# Side-chain changes in a nanobody against a DUF1476 protein

The target is a bacterial DUF1476 domain-containing protein: MSSMRDRQEGFEKKYAMDEETKFKAMARRNKLLGLWAAEKLGKSGADADAYAKEVVRADFEEAGDEDVFRKVRGDFDAAGVAQTDIQIRGAMAELLITAVEQIKTS

The starting nanobody, numbered sequentially, is: EVQLVESGGGLVQPGGSLTLSCAASGFTFSVSKMAWYRQAPGKKRELVAGVAPGGLTVYMDSVKGRFTISRDNAKNSVYLQMNSLRAEDTAVYYCAAITYRSGVTRYWGQGTLVTVSS

Predicted complex (target, then binder):
């Protein structure tokens, strides 16, 4: 494997794998975030699972984190849950770390 | 250039099955969220099913249990298996890619028509 094309393909595979891990973790994080938010909303069991699916579904609106943040923020506001924007974004960051660990050990 | 090419639409009887395919090019498929949307005449385009990088799937309530979305990263393709079709499933079905590329967040195919009728 010494051609310029082979080295270019190797770099592209490594880059895609790094990106793939990132985006797999973001997808997993959104499910974890939904479960976290469901607890704050007083949901359990099947109701918590259903809410987490709604949060994951919201992620198909845009690339990035803002659609899921807005979903959770709106639901907390409607239910009177006293989580601040900083607390929600902090949970998103902490759960991303958790999701990365889960992807790496799977 | 990003391209999404749908195929597999057609006329089918109620209770029948169809498989839609979407072949993708021009972006890194494996890191993209892929989805099927549909739009019936006079209605808003709605998310039917989605599949995230890593395989997590979502479905609209009315198709859950009847439709299955899947992806094949080796073929840069996403599929929608539609079973137990009903007249209300009649629509133009669109493949969509949600990806990070220079700030562009969503790309659409041209659509494929599914008609469910006796």
């Amino acid at each position: 494997m010494s051609s310029m094309r082979d080295r270019q393909e190797g770099f592209e595979k490594k880059y895609a794998m790094d990106e793939e891990t990132k985006f797999k973790a973001m997808a997993r994080r959104n499910k974890l975030l939904g479960l976290w938010a469901a607890e704050k909303l007083g949901k359990s069991g099947a109701d918590a699972d259903a809410y987490a699916k709604e949060v994951v579904r919201a992620d198909f609106e845009e690339a990035g984190d803002e659609d899921v943040f807005r979903k959770v923020r709106g639901d907390f506001d409607a239910a009177g849950v006293a989580q601040t924007d900083i607390q929600i974004r902090g949970a998103m960051a902490e759960l991303l770390i958790t999701a990365v660990e889960q992807i790496k050990t799977s | 250039e990003v391209q999404l090419v749908e195929s597999g639409g057609g006329l089918v009887q109620p209770g029948g099955s169809l498989t839609l395919s979407c072949a993708a090019s021009g972006f890194t498929f494996s890191v993209s969220k892929m989805a099927w949307y549909r739009q019936a005449p006079g209605k808003k385009r709605e998310l039917v099913a989605g599949v995230a990088p890593g395989g997590l799937t979502v479905y609209m309530d009315s198709v859950k249990g009847r439709f299955t979305i899947s992806r094949d990263n080796a073929k840069n393709s996403v599929y929608l298996q539609m079973n137990s079709l009903r007249a209300e499933d009649t629509a133009v079905y669109y493949c969509a890619a949600i990806t990070y590329r220079s700030g562009v967040t969503r790309y659409w195919g041209q659509g494929t028509l599914v008609t469910v009728s006796s």

All structures and effects on binding are computed, not measured.

## Trial 1: Alanine in place of Val104

The variant with alanine in place of Val104 is predicted to keep its affinity. This CDR3 valine makes no lasting contact, and alanine only grazes target Ala63. The starting nanobody remains the parent sequence.

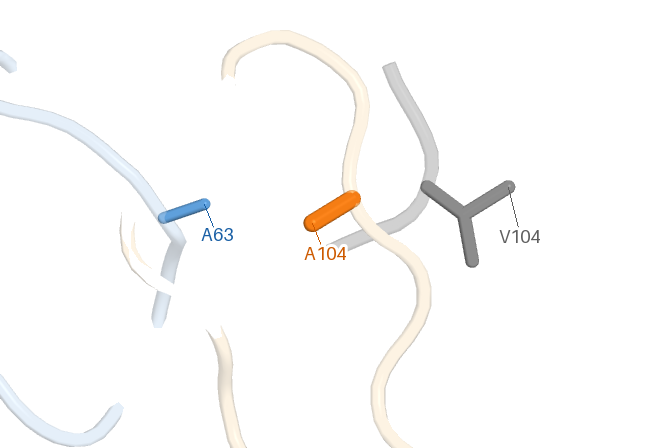
Alanine (orange) in place of Val104 (gray), with target Ala63 (blue). In every panel, a dashed line is a polar contact in that particular model; only those that persist from model to model count as bonds in the text.

## Trial 2: Arginine in place of Ile98

In this binder, arginine in place of Ile98 greatly boosts predicted binding. The CDR3 isoleucine only brushes target Phe60 and Ala63. Arginine rests against Ala63, forms a salt bridge with target Asp59 and hydrogen-bonds to its backbone, a bond that binder Lys33 gives up. A long, positive side chain appears to suit this acidic spot, and Arg98 joins the parent sequence.

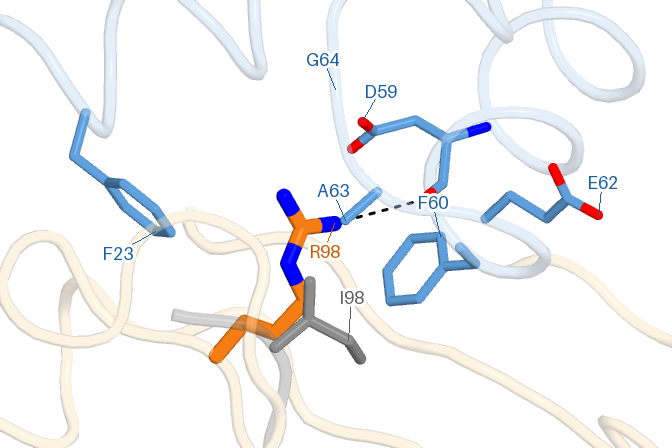
Arginine in place of Ile98, with target Asp59, Phe60 and Ala63.

## Trial 3: Arginine in place of Val31, tryptophan in place of Thr99

When Arg31 and Trp99 are introduced together, predicted binding declines sharply. In the parent sequence, Val31 lies against target Glu20 and Lys24, while Thr99 skims target Phe23. The variant cannot be placed reliably on the target. Crowding is plausible, but neither change can be singled out.

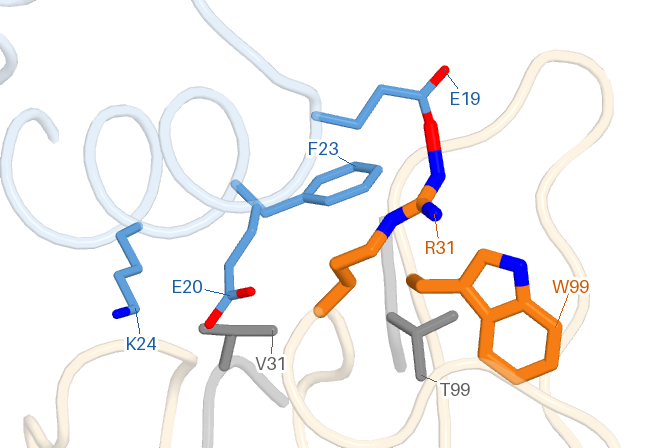
Arginine and tryptophan in place of Val31 and Thr99, with target Glu20, Phe23 and Lys24.

## Trial 4: Glutamine in place of Pro53

With glutamine in place of Pro53, the binder is expected to grip much less well. The CDR2 proline sits against target Phe23 and Ala27, whereas glutamine meets Lys24 instead. Binder Ala35 and Ala52 also lose contact with target Phe60. A polar side chain probably fits this nonpolar patch poorly.

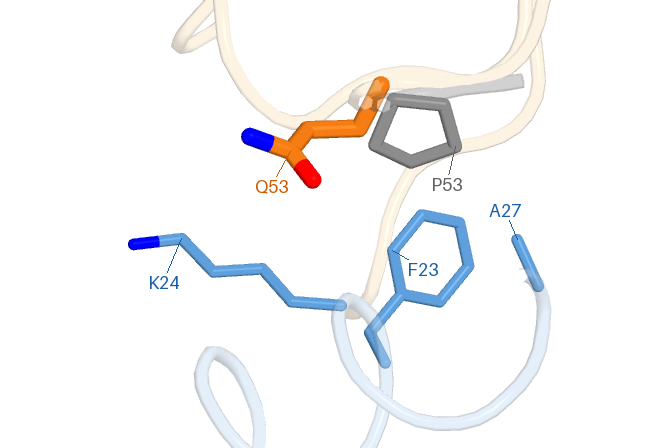
Glutamine in place of Pro53, with target Phe23, Lys24 and Ala27.

## Trial 5: Proline in place of Val51

The Pro51 variant suffers a large loss of predicted affinity. Val51 hardly touches target Phe60, and the variant has no dependable modelled complex. Proline restricts the backbone and lacks an amide hydrogen, so it may distort the start of CDR2.

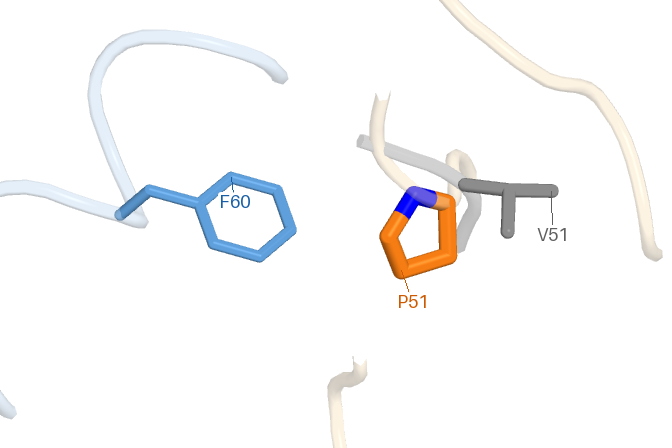
Proline in place of Val51, with target Phe60.

## Trial 6: Isoleucine in place of Ser32

Isoleucine in place of Ser32 strongly reduces computed binding. Serine grazes target Phe23, and isoleucine makes no stable contact. Although new contacts form elsewhere, binder Val31, Lys33 and Ala35 lose their packing against target Lys24, Phe23 and Phe60, respectively, suggesting that CDR1 shifts.

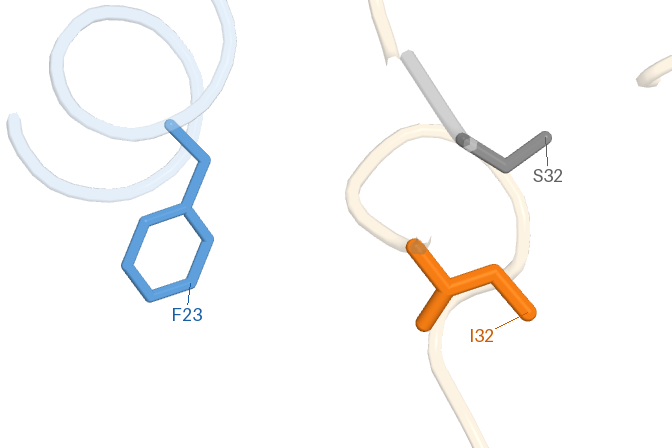
Isoleucine in place of Ser32, with target Phe23.

## Trial 7: Leucine in place of Pro53

When leucine replaces Pro53, predicted binding holds steady. Leucine trades target Ala27 for Lys24 but, unlike glutamine, keeps Phe23. Nonpolar contact may therefore matter more than the proline ring itself. The parent sequence retains proline.

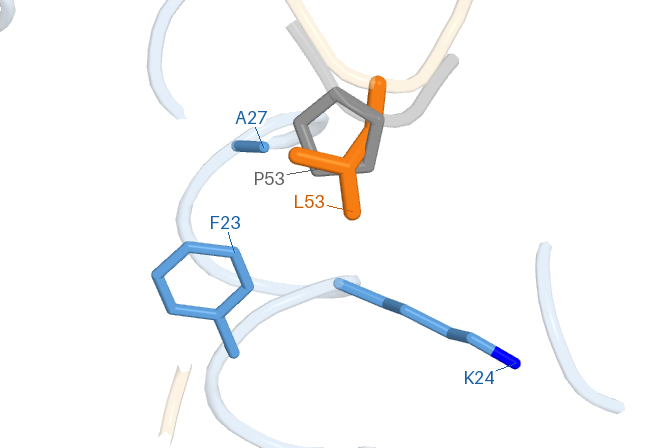
Leucine in place of Pro53, with target Phe23, Lys24 and Ala27.

## Trial 8: Isoleucine in place of Gly50

With isoleucine in place of Gly50, the modelled grip is far weaker. Glycine lightly touches target Phe60, and its lack of a side chain may leave room for the ring. No trustworthy binding arrangement emerges for the variant to confirm this.

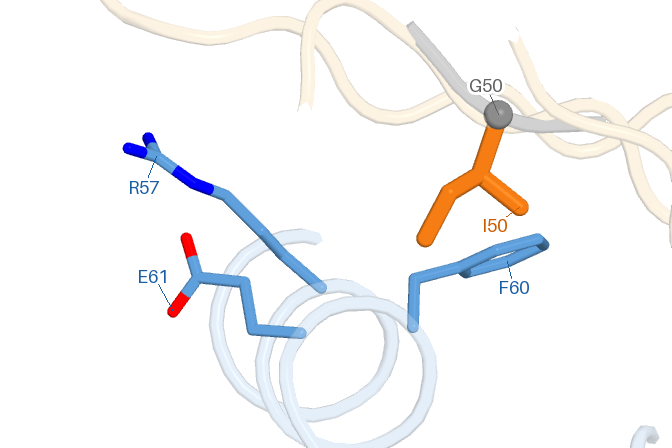
Isoleucine in place of Gly50, overlaid on the earlier pose, with target Arg57, Phe60 and Glu61.

## Trial 9: Threonine in place of Ala52, alanine in place of Val104

The variant carrying Thr52 and Ala104 gains predicted affinity. Threonine lies against target Phe60, as alanine did, while shortening residue 104 loosens its contact with target Ala63. These contacts do not explain the gain. Ala104 was neutral in an earlier background, but Thr52 is untested alone, so the credit belongs to the pair. Both enter the parent sequence.

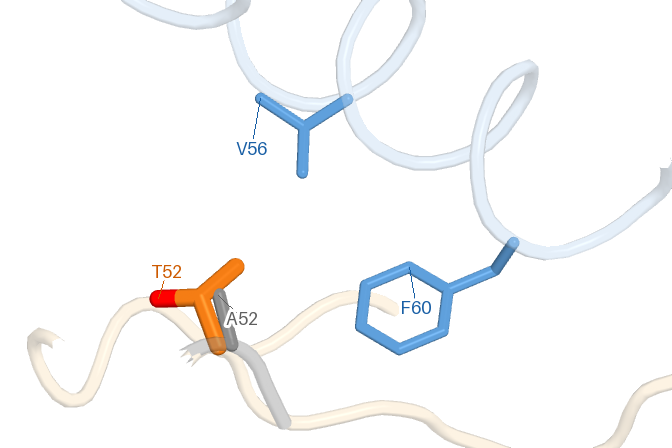
Threonine in place of Ala52, with target Val56 and Phe60.

## Trial 10: Isoleucine in place of Arg98

In this binder, restoring isoleucine in place of Arg98 greatly reduces predicted binding. Isoleucine contacts target Phe60 but gives up arginine's packing against Phe23 and Ala63 and its hydrogen bond to the Asp59 backbone. Binder Lys33 recovers that bond, apparently without making up the loss.

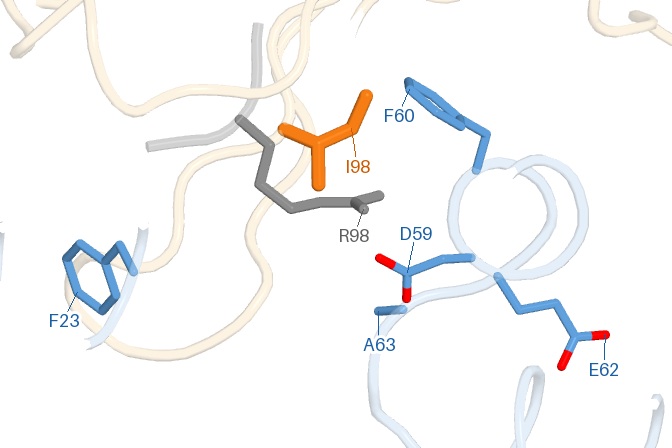
Isoleucine in place of Arg98, with target Phe23, Asp59, Phe60 and Ala63.

## Trial 11: Tyrosine in place of Val31, glutamine in place of Leu56

When Tyr31 and Gln56 are introduced, computed binding falls steeply. Tyrosine keeps valine's contacts with target Glu20 and Lys24. Leucine spans target Lys31, Lys53 and Val56, but glutamine retains only Lys31. Lost nonpolar packing may be responsible, though the tyrosine could also contribute.

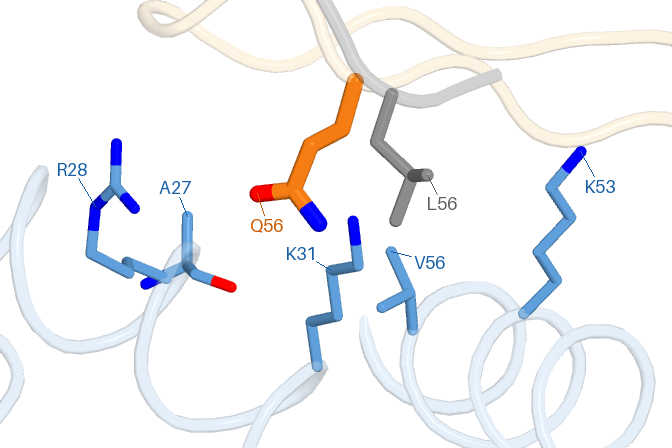
Glutamine in place of Leu56, with target Lys31, Lys53 and Val56.

## Trial 12: Valine in place of Lys33

With valine in place of Lys33, the binder is predicted to grip less well. Valine still meets target Phe23 and Phe60, but loses Ala27 and the salt bridge to Asp59. Binder Arg98 also loses its hydrogen bond to that aspartate's backbone. Both length and charge seem useful here.

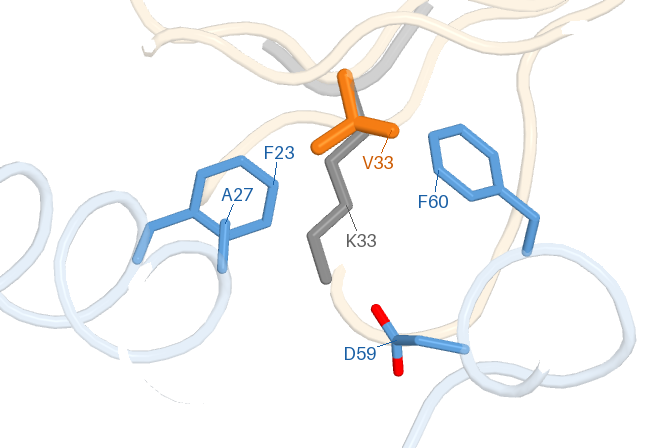
Valine in place of Lys33, with target Phe23, Ala27, Asp59 and Phe60.

## Trial 13: Arginine in place of Gly50

The Arg50 variant has far lower predicted affinity. As with isoleucine, no reliable complex emerges. Two chemically different side chains fare alike, which suggests too little space where glycine borders target Phe60.

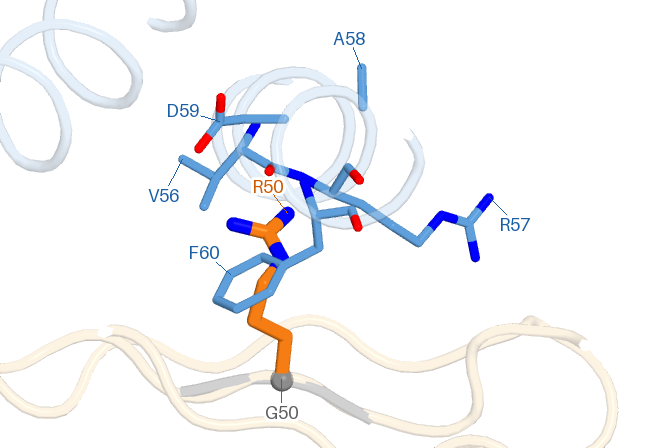
Arginine in place of Gly50, overlaid on the earlier pose, with target Val56, Asp59 and Phe60.

## Trial 14: Serine in place of Pro53, isoleucine in place of Val58

Together, Ser53 and Ile58 sharply reduce modelled binding. Serine loses proline's contact with target Phe23 and only brushes Lys24. Isoleucine keeps valine's target partners, but framework Leu47 loses target Arg57 and Phe60. The result fits a nonpolar preference at position 53, although either change could be responsible.

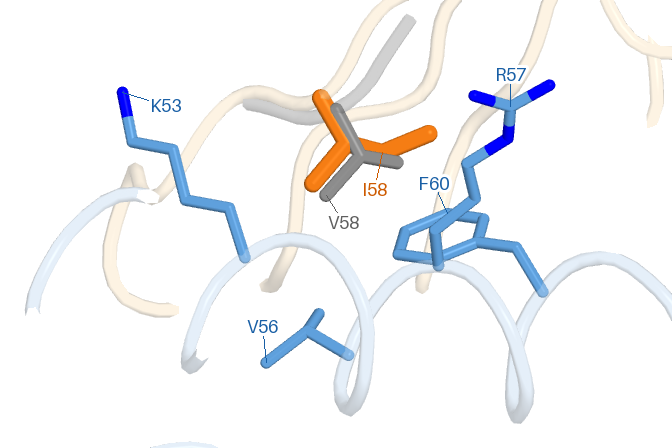
Isoleucine in place of Val58, with target Lys53, Val56, Arg57 and Phe60.

## Trial 15: Glycine in place of Ser32

When glycine replaces Ser32, predicted binding declines. Only a glancing contact with target Phe23 disappears, which explains little. Since both larger and smaller residues do worse, serine may help shape CDR1.

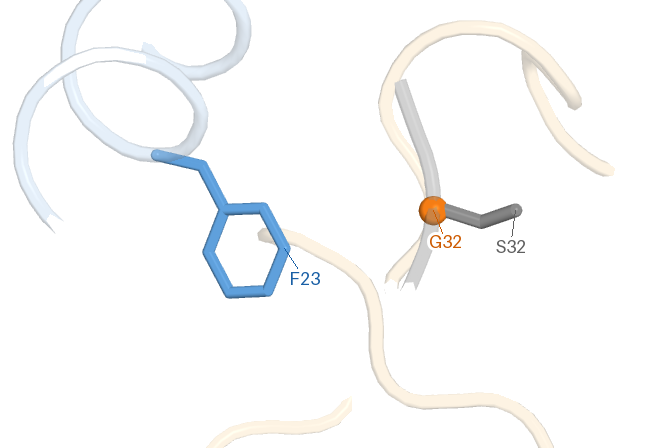
Glycine in place of Ser32, with target Phe23.

## Trial 16: Glutamate in place of Gly54

With glutamate in place of Gly54, the binder is expected to grip better. Glycine has no steady partner, whereas glutamate reaches from CDR2 to lie against target Arg28 and form a salt bridge. This charge pairing probably explains the gain, and Glu54 joins the parent sequence.

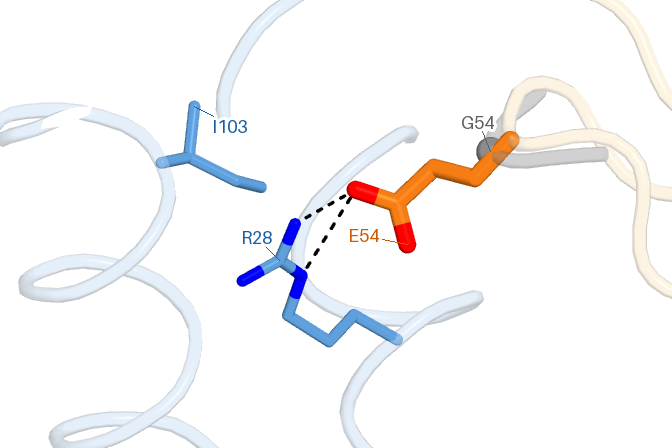
Glutamate in place of Gly54, with target Arg28 and Ile103.

## Trial 17: Methionine in place of Ser32, tryptophan in place of Leu56

The variant with Met32 and Trp56 loses predicted affinity. Tryptophan keeps leucine's partners and adds target Ala52, while methionine loses serine's light touch on target Phe23. Binder Thr28 loses its hydrogen bond to target Glu20, and binder Lys33 its packing against Phe23 and Ala27. Disturbance of CDR1 may outweigh the added contacts, but neither change is tested alone.

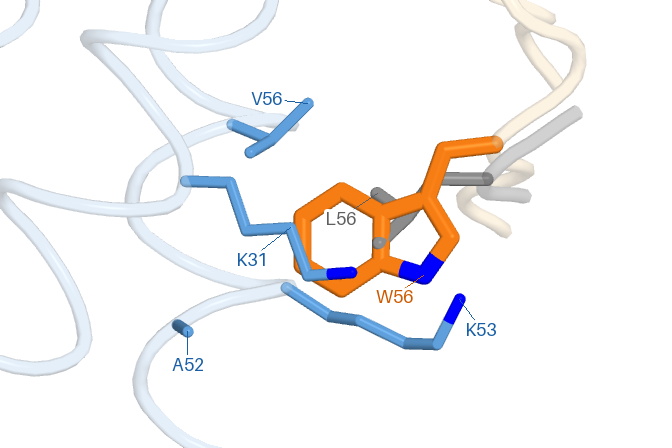
Tryptophan in place of Leu56, with target Lys31, Ala52, Lys53 and Val56.

## Trial 18: Leucine in place of Val31

In this binder, leucine in place of Val31 reduces predicted binding. Valine nestles against target Glu20, Phe23 and Lys24, but leucine keeps only Glu20. Binder Thr28 loses its hydrogen bond, and binder Lys33 and Pro53 lose target Ala27. The longer side chain seems to unseat its neighbours.

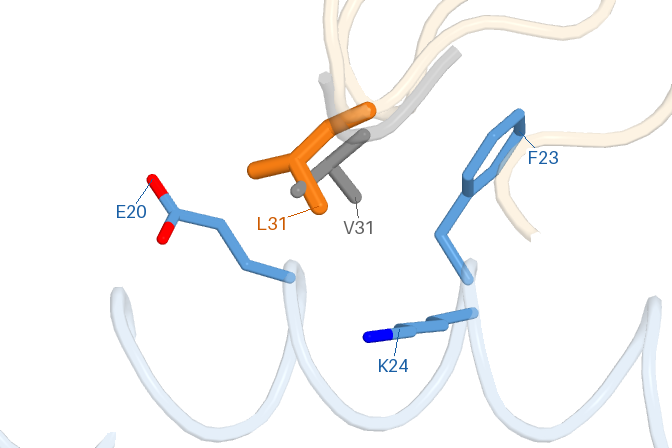
Leucine in place of Val31, with target Glu20, Phe23 and Lys24.

## The resulting design

The best design carries Thr52, Glu54, Arg98 and Ala104, and is predicted to bind far better than the starting nanobody: EVQLVESGGGLVQPGGSLTLSCAASGFTFSVSKMAWYRQAPGKKRELVAGVTPEGLTVYMDSVKGRFTISRDNAKNSVYLQMNSLRAEDTAVYYCAARTYRSGATRYWGQGTLVTVSS

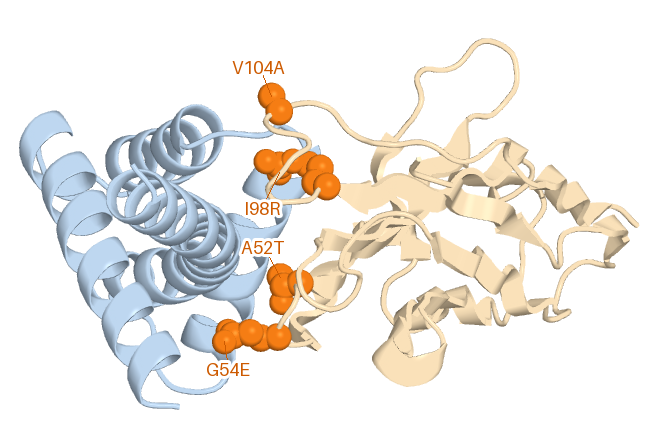
The final complex, with the target pale blue, the binder pale orange and the changed side chains as orange spheres.

## What this target wants from a binder

The predictions favor complementary charges: long, positive side chains at binder positions 33 and 98 for target Asp59, and glutamate at 54 for target Arg28.

They also favor close packing around the target's nonpolar groups. Binder Ala35, Leu47, Thr52 and Val58 surround target Phe60, while binder Tyr37 and Arg106 hydrogen-bond to its backbone. Near target Phe23, which binder Tyr100 also contacts, the preference is for compact valine at 31 and nonpolar proline or leucine at 53. Binder Leu56 covers target Val56 and the neighbouring lysines.

The predictions argue against bulk at binder positions 31 and 50, proline at 51, polar residues at 53 and replacing Ser32. Even residues that scarcely touch the target can be costly to change.